Sequence changes in a minibinder designed against cysteine dioxygenase

Target, cysteine dioxygenase from saccharomyceta: MPYLKSDLEHGTITGNQEHSSNNPFEKLVEDLSAALGPSSGLDSEDVDPHDIERLMEKYVSNEIEWGVYAMGDQSRSYTRNLVDEGNGKSNLLILVWSPGRESAVHDHANAHCVMKILKGSLKETLYSWPEKDDQTPSGQESPLQITKETIYNENQVTYMSDKLGLHRISNMDPNNYAISLHLYTPPNAATFGFSIFDERTGKSSHIKQCDFYSRRGEKV

Starting binder: MKYTKEEKRKIVKEYLDEQEKEGKPSPFLIEAYENTDDNEKLFEIFKDYGKDYFDEWYDKYLK

Computed backbone of the complex, before any changes:
Amino acid sequence: MPYLKSDLEHGTITGNQEHSSNNPFEKLVEDLSAALGPSSGLDSEDVDPHDIERLMEKYVSNEIEWGVYAMGDQSRSYTRNLVDEGNGKSNLLILVWSPGRESAVHDHANAHCVMKILKGSLKETLYSWPEKDDQTPSGQESPLQITKETIYNENQVTYMSDKLGLHRISNMDPNNYAISLHLYTPPNAATFGFSIFDERTGKSSHIKQCDFYSRRGEKV
Amino acid sequence: MKYTKEEKRKIVKEYLDEQEKEGKPSPFLIEAYENTDDNEKLFEIFKDYGKDYFDEWYDKYLK
């Protein structure tokens, strides 16, 4: 005699879906992962960063909802806190920016980056890529050229990739942390590293990132 | 002059601390320090960036 599959699945499934379904941030995490296609390169038709931007724009930041992920450390310029990996297709990070601190100028390792401000404000400085002869050992210095500066406030979303140039992110508030949500797809920086640039000379160094500061709310 | 891996990391940290005290922090070197766990690679980045001044500084520190 056949029996209902829902009865069998109910008797064998012990999930935590009920207590996670009421958190809008956790819903955003699920929706971002679901929006990712099977390939994610900059030229892939399976990824439309506008879909990711739209999902992030709809979420209204509430610290109660994401605060468990946001671990700061004032001895560092910023911390990178892994929230989700999109089944290997992405890294979803919360970055906690110490007061008055900033990143180096850096590339994005041939990946899409969508950034949302969760708390405070961040300044993005865009730079054009340096000319190759600017990195010659002859000692000629060629400062990186700023192409745009933008201040993003809470809930604002922006897109970045190597097709747009390089950027630096700065927390201009000398007294308070700033917090941002980043989706990188594919997760090339974690796998292959990325390059940092000295804006005064255009010289660069490729670095292999250290492990994340925390993973899914637990310090590493 | 030969330094252990641990000495190399201490040297670059003290250099960064001195630059901060002088009001001249380098976001490039800070990012390298905070994201590189290979102390040999890290030391080489500081030598390449600092030129003669970094080499002179760390030799004085270890004497």

All structures and binding outcomes described here are computed predictions, and none has been measured.

The first design introduces p.Thr36Tyr into a binder loop, where the threonine only grazes target Ile207 and Cys210. Predicted binding is essentially unchanged, and the starting binder remains the parent. The tyrosine lies against target His206 and Ile207 and hydrogen-bonds to the His206 backbone. Elsewhere, binder Lys24 gains a hydrogen bond to the backbone of target Gly100, while binder Glu34 and Tyr49 lose their links to target Arg101 and Arg200, respectively. These gains and losses may cancel.

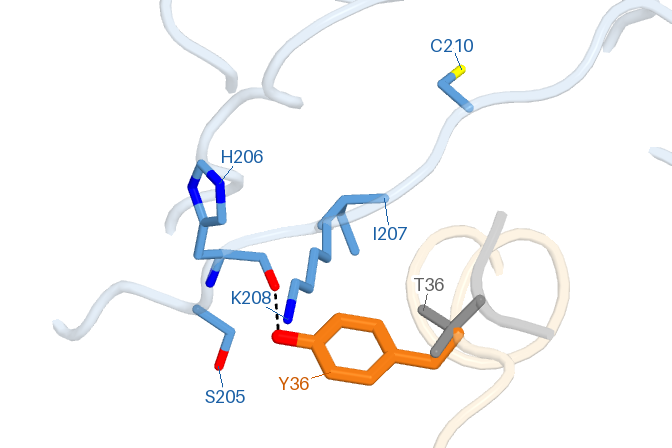
The p.Thr36Tyr change, with the old side chain in gray, the new one in orange and target residues, including His206, Ile207 and Cys210, in blue. Here and below, any dashes link polar atoms that lie close in one sampled model; only those that persist from model to model count as bonds in the text.

The change p.Phe28Val replaces a ring in binder helix 2 that rests on target Ile196, Phe197, Asp198 and Ser205. This design is predicted to bind much more weakly, and the parent is kept. The model cannot place the variant reliably on the target. Valine is probably too small to cover the strand surface that phenylalanine buries.

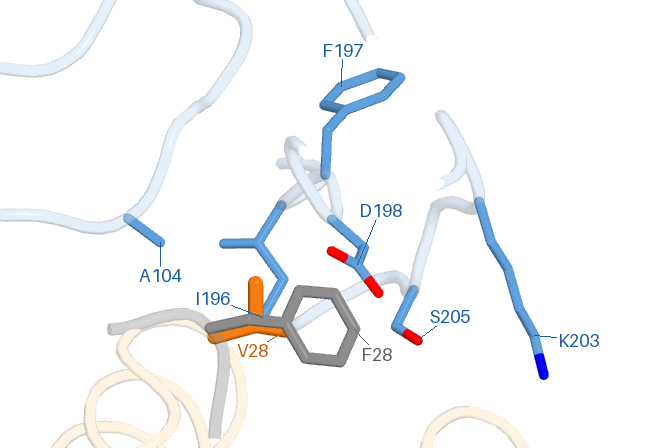
The p.Phe28Val change beside target Ile196, Phe197, Asp198 and Ser205.

With p.Phe28Arg, a long, charged side chain replaces the same ring over target Ile196 and its neighbors. The calculation strongly disfavors the change, which is dropped. No dependable binding arrangement emerges. Although arginine could in principle pair with target Asp198, the site appears to need a broad nonpolar surface, which length alone does not supply.

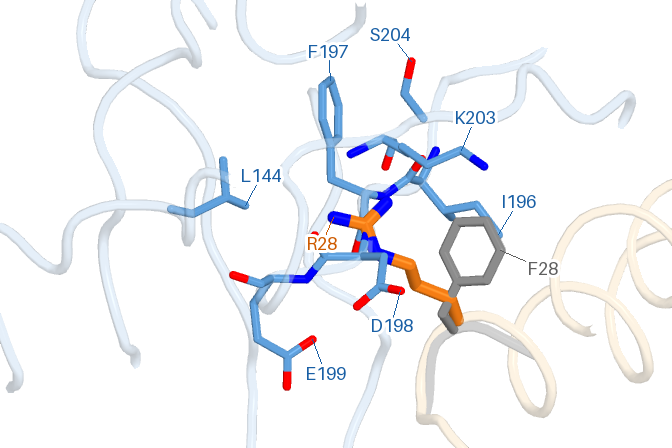
The p.Phe28Arg variant laid onto the parent's pose, near target Ile196, Phe197 and Asp198.

In binder helix 3, p.Lys51Leu replaces a lysine that has no persistent contact with the target. By the model, this design is less likely to bind, so the lysine stays. The variant's position on the target is uncertain, and the parent's contacts do not explain the result.

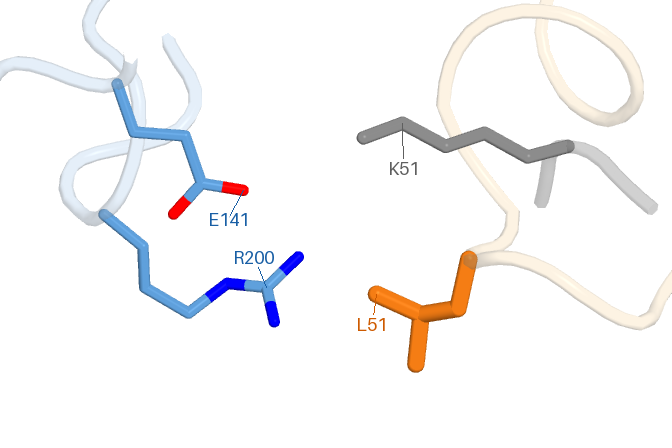
The p.Lys51Leu variant laid onto the parent's pose, with target Glu141 and Arg200.

The design p.Lys10Glu + p.Asp17Glu + p.Lys60Glu alters binder helices 1 and 4 at positions that do not steadily touch the target. Together the changes are predicted to be harmless but bring no gain, and they are not kept. The glutamates also stay clear of the interface, though binder Tyr49 loses its hydrogen bond to target Arg200. The added negative charge may be too remote to matter.

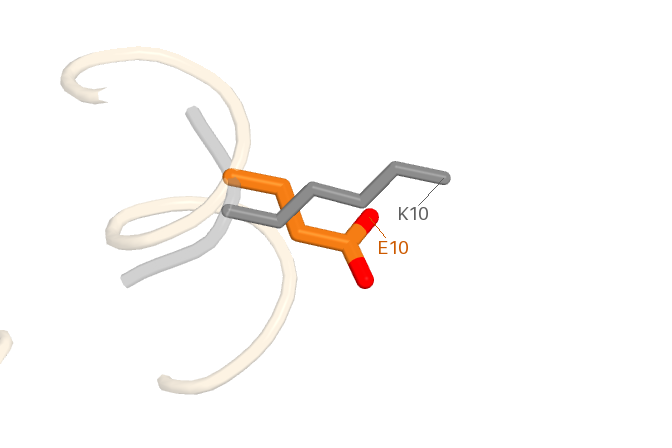
The p.Lys10Glu change, with no target residue near enough to be drawn.

Next, p.Glu31Gln removes the charge from a helix 2 residue that nestles against target Tyr78, Ala104 and Ile196 and hydrogen-bonds to Tyr78 and the Ala104 backbone. The design is predicted to bind more weakly and is set aside. It yields no trustworthy model of the complex. Glutamine has nearly the same shape but exchanges an accepting oxygen for a donating amide group, which suggests that the site prefers a carboxylate.

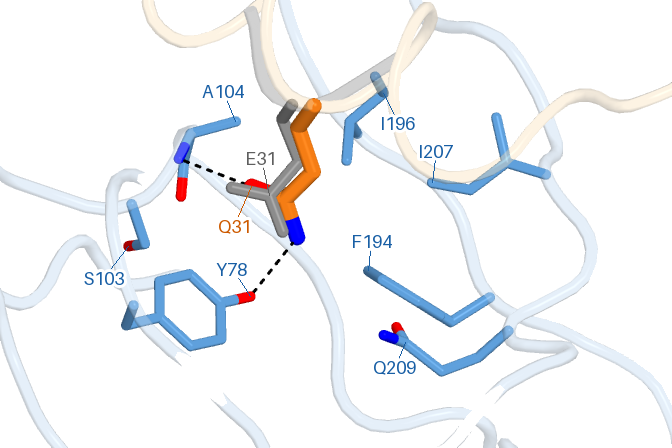
The p.Glu31Gln change among target Tyr78, Ala104, Phe194 and Ile196.

One helical turn along, p.Asn35Phe replaces an asparagine that hydrogen-bonds to target Arg80. This design is predicted to bind more tightly and becomes the parent. The phenylalanine gives up the hydrogen bond and settles against target Tyr78, Arg80 and Ile207. Aromatic rings pack well with other rings, aliphatic groups and the flat face of arginine, so the newly buried surface probably outweighs the lost polar contact.

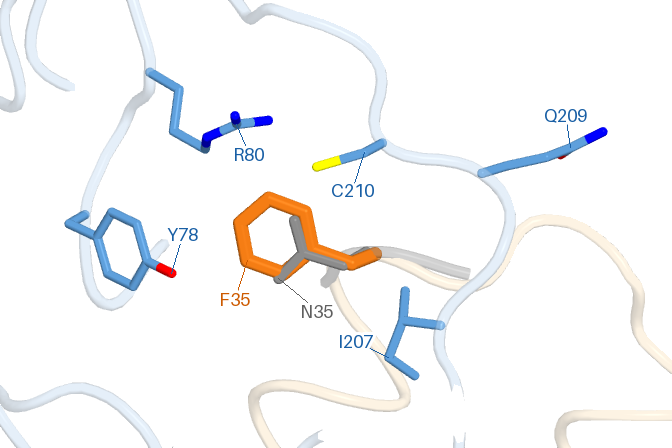
The p.Asn35Phe change with target Tyr78, Arg80 and Ile207.

The change p.Lys41Tyr falls in binder helix 3, where the lysine hydrogen-bonds to the backbone of target His206. It is favored by the calculation and joins Phe35 in the parent. The tyrosine preserves that bond and also leans on target Lys208, while binder Phe28 and Phe35 extend their packing to target Ser204 and Cys210, respectively. A neutral ring that still donates a hydrogen bond may suit the neighborhood of a target lysine better than another positive charge does.

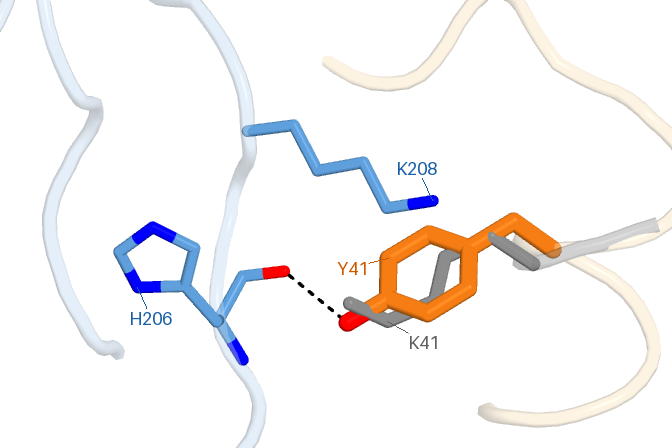
The p.Lys41Tyr change next to target His206 and Lys208.

In a binder loop, p.Phe54Asn replaces a phenylalanine with no lasting target contact. The calculation is indifferent, and the parent stands. The asparagine likewise finds no partner on the target, which probably accounts for the tolerance. Binder Phe28 loses touch with target Ser204, and binder Asp52 approaches the similarly charged target Asp198, without evident cost.

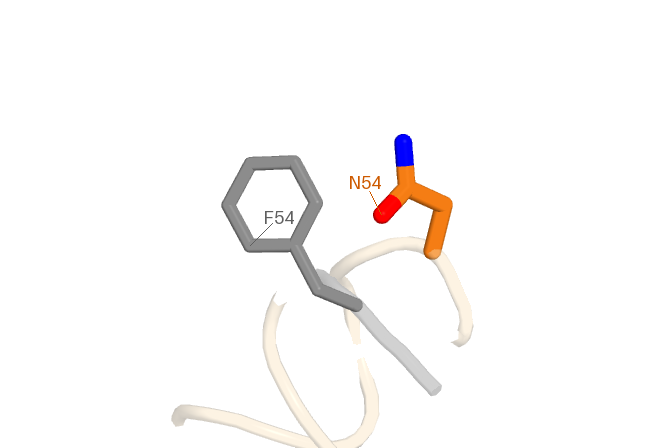
The p.Phe54Asn change, with no target residue within drawing range.

The design p.Glu31Met puts a flexible nonpolar side chain in place of the glutamate that bonds to target Tyr78 and the Ala104 backbone. The change is predicted to be very harmful and is discarded. Methionine fits against target Tyr78, Ser103, Ala104, Phe194 and Ile196, but the hydrogen bonds are gone. Taken with the glutamine result, this implies that the carboxylate satisfies target donors in a way that wider packing cannot replace.

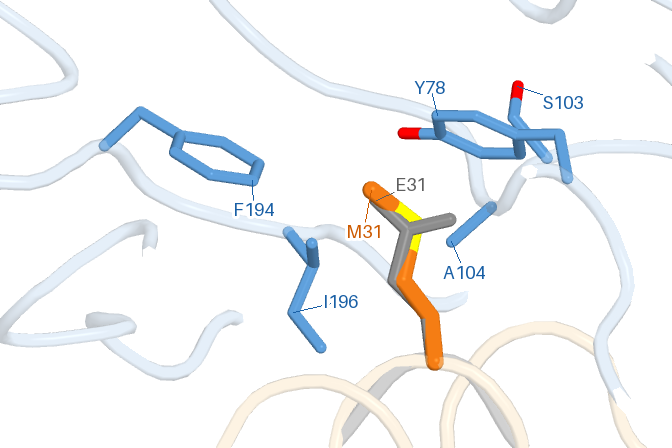
The p.Glu31Met change among target Tyr78, Ser103, Ala104, Phe194 and Ile196.

With p.Tyr53Phe, the hydroxyl is removed from a helix 3 tyrosine that hydrogen-bonds to target Asp198 and lies against both Asp198 and Arg200. By the model, the design is about as likely to bind as the parent, which is retained. The phenylalanine merely brushes target Arg200, so the tyrosine's contacts seem to offer little net benefit.

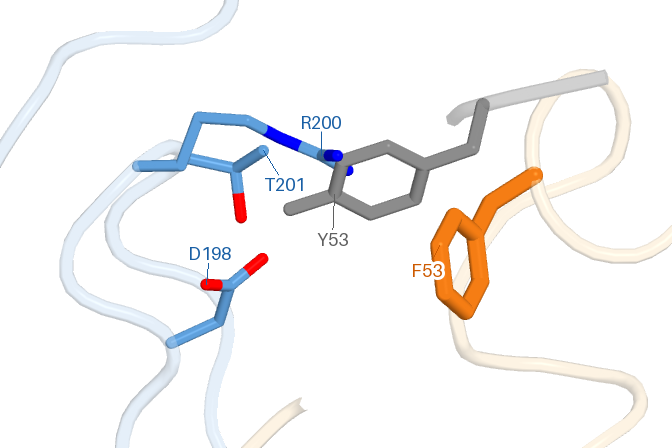
The p.Tyr53Phe change near target Asp198, Arg200 and Thr201.

Also in helix 3, p.Asp48Ile replaces an aspartate in marginal contact with target Lys203. The design is predicted to bind far more weakly and is not carried forward. Isoleucine touches Lys203 just as lightly, but binder Phe28 and Tyr41 lose their packing on target Ser204 and Lys208, respectively, and binder Tyr53 loses its hydrogen bond to target Asp198. Local contacts do not explain so large an effect. Lost attraction to the lysine or a shift of the helix may contribute.

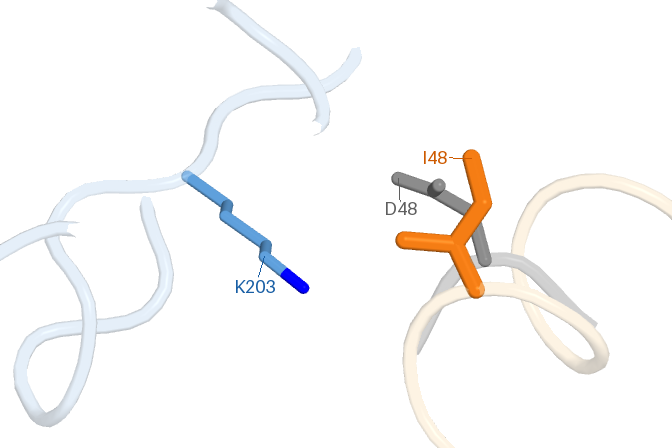
The p.Asp48Ile change beside target Lys203.

The change p.Glu34Asp shortens a helix 2 side chain that rests on target Arg76, hydrogen-bonds to the backbone and side chain of target Ser77, and forms a salt bridge with target Arg101. The calculation disfavors it, and the glutamate stays. Aspartate only skims Arg76 and Ser77, and binder Phe35 loses contact with target Cys210. Because the charge is the same, insufficient reach is the likely cause.

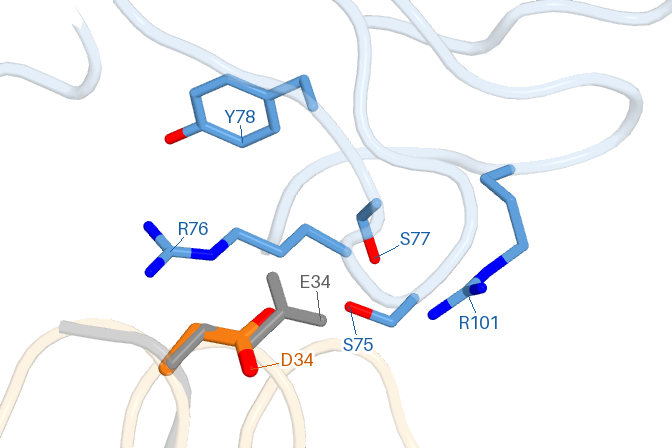
The p.Glu34Asp change with target Arg76, Ser77 and Arg101.

The next design repeats p.Phe28Val in the parent carrying Phe35 and Tyr41, where the Phe28 ring covers target Ile196, Phe197, Asp198, Ser204 and Ser205. The model finds it much less likely to bind, and the parent is unchanged. Valine reaches only Ile196 and Asp198. Binder Pro27 also parts from target Glu102, although binder Tyr41 gains packing on target His206. The aromatic residues added elsewhere apparently cannot make up for this ring.

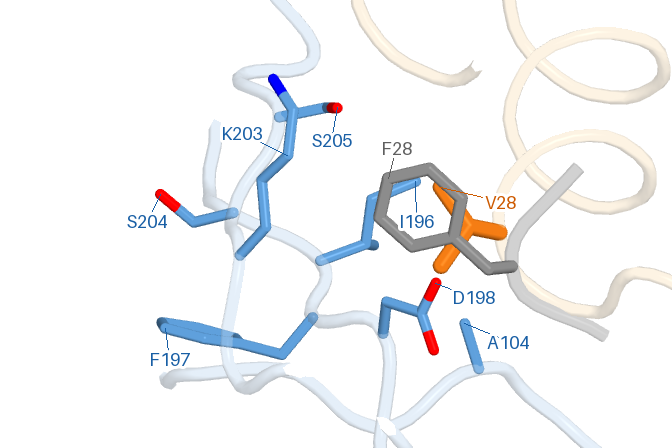
The p.Phe28Val change with target Ile196, Phe197, Asp198, Ser204 and Ser205.

The design p.Met1Lys + p.Asp37His + p.Tyr53His alters separate parts of the binder. In the parent, Met1 has no steady target contact, the loop residue Asp37 sits near the like charge of target Asp211, and Tyr53 lies against target Asp198 and Arg200, hydrogen-bonding to the former. The combination is predicted to be helpful and becomes the parent. Binder Lys1 stays off the interface, His37 touches and hydrogen-bonds to target Asp211, and His53 keeps the tyrosine's packing while bonding to both target Asp198 and Arg200. Binder Phe28 loses contact with target Ser204. Relief of charge repulsion and histidine's ability to both donate and accept hydrogen bonds are plausible reasons, but no single change can be credited.

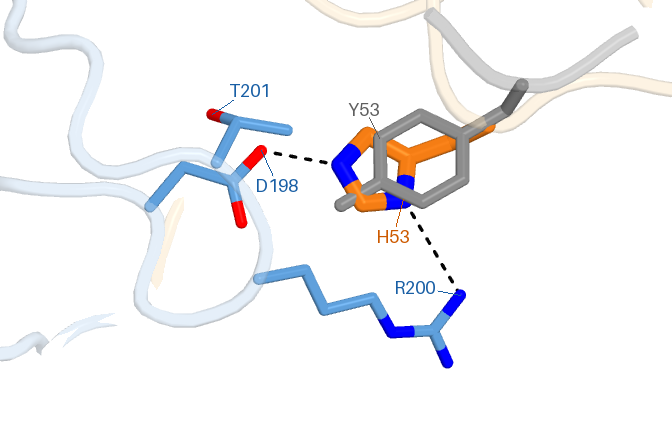
The p.Tyr53His change near target Asp198, Arg200 and Thr201.

The change p.Phe54Asn is then made in this parent, whose loop phenylalanine still has no stable partner on the target. It is predicted to be neutral and is not adopted. The asparagine makes no steady contact either, and binder Asp52 loses its packing on target Thr201. This position again appears peripheral.

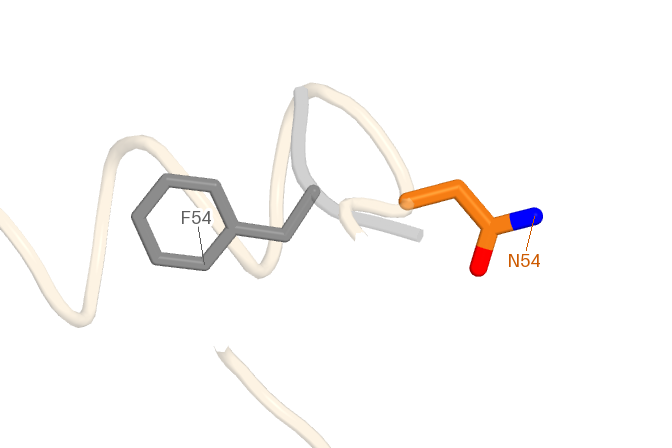
The p.Phe54Asn change, with no target residue close enough to show.

With p.Glu34Ile, a branched nonpolar residue replaces the glutamate, which in this parent rests on target Arg76 and hydrogen-bonds to the backbone of target Ser77. The design is strongly disfavored by the calculation and is dropped. The model settles on no reliable placement. Isoleucine lacks both the reach and the carboxylate of glutamate, consistent with the inference from aspartate that a long polar side chain suits this target loop.

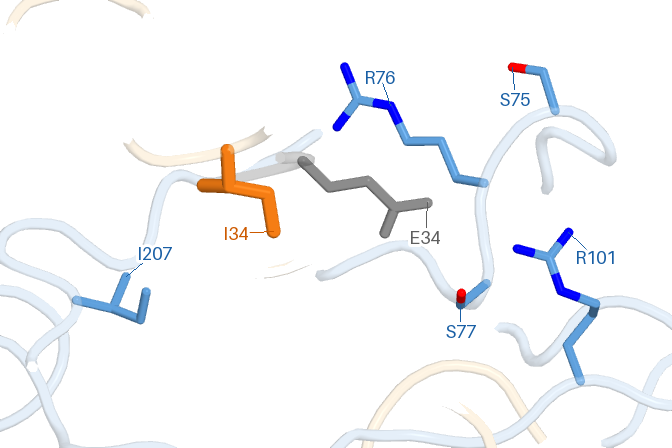
The p.Glu34Ile variant laid onto the parent's pose, near target Arg76, Ser77 and Arg101.

The best design overall carries p.Met1Lys + p.Asn35Phe + p.Asp37His + p.Lys41Tyr + p.Tyr53His. By the model, it is far more likely to bind than the starting binder, and its interface is predicted with confidence.

Final binder: KKYTKEEKRKIVKEYLDEQEKEGKPSPFLIEAYEFTHDNEYLFEIFKDYGKDHFDEWYDKYLK

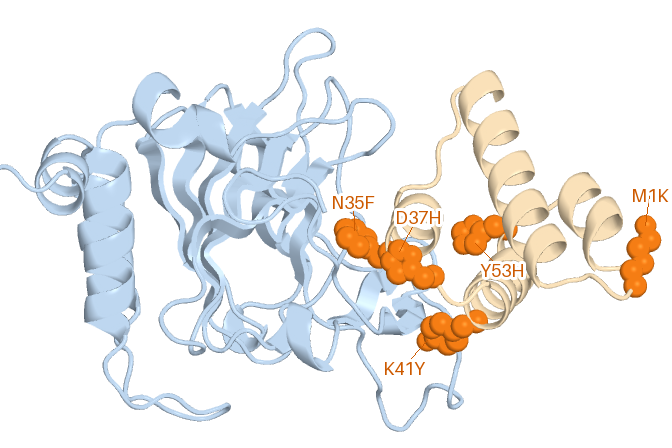
The final complex, with the target in pale blue, the binder in pale orange and side chains that differ from the start as orange spheres.

For this target, the predictions favor an interface built on binder helix 2. Position 28 calls for a large nonpolar ring over target Ile196, Phe197, Asp198 and Ser205. Position 31 calls for a glutamate that accepts hydrogen bonds from target Tyr78 and the Ala104 backbone, and position 34 for a glutamate, long enough to reach target Arg76 and Ser77. At position 35, a phenylalanine against target Tyr78, Arg80 and Ile207 is preferred to a small amide.

Around this core, the predictions favor a tyrosine at binder position 41, bonded to the backbone of target His206. Histidines at positions 37 and 53, facing target Asp211 and the Asp198 and Arg200 pair, are supported only as a set that includes binder Lys1. The calculation argues against shrinking or charging binder Phe28, neutralizing Glu31, and shortening Glu34 or making it nonpolar. It also argues against aliphatic replacements for binder Asp48 and Lys51, even though these residues make little or no direct contact with the target.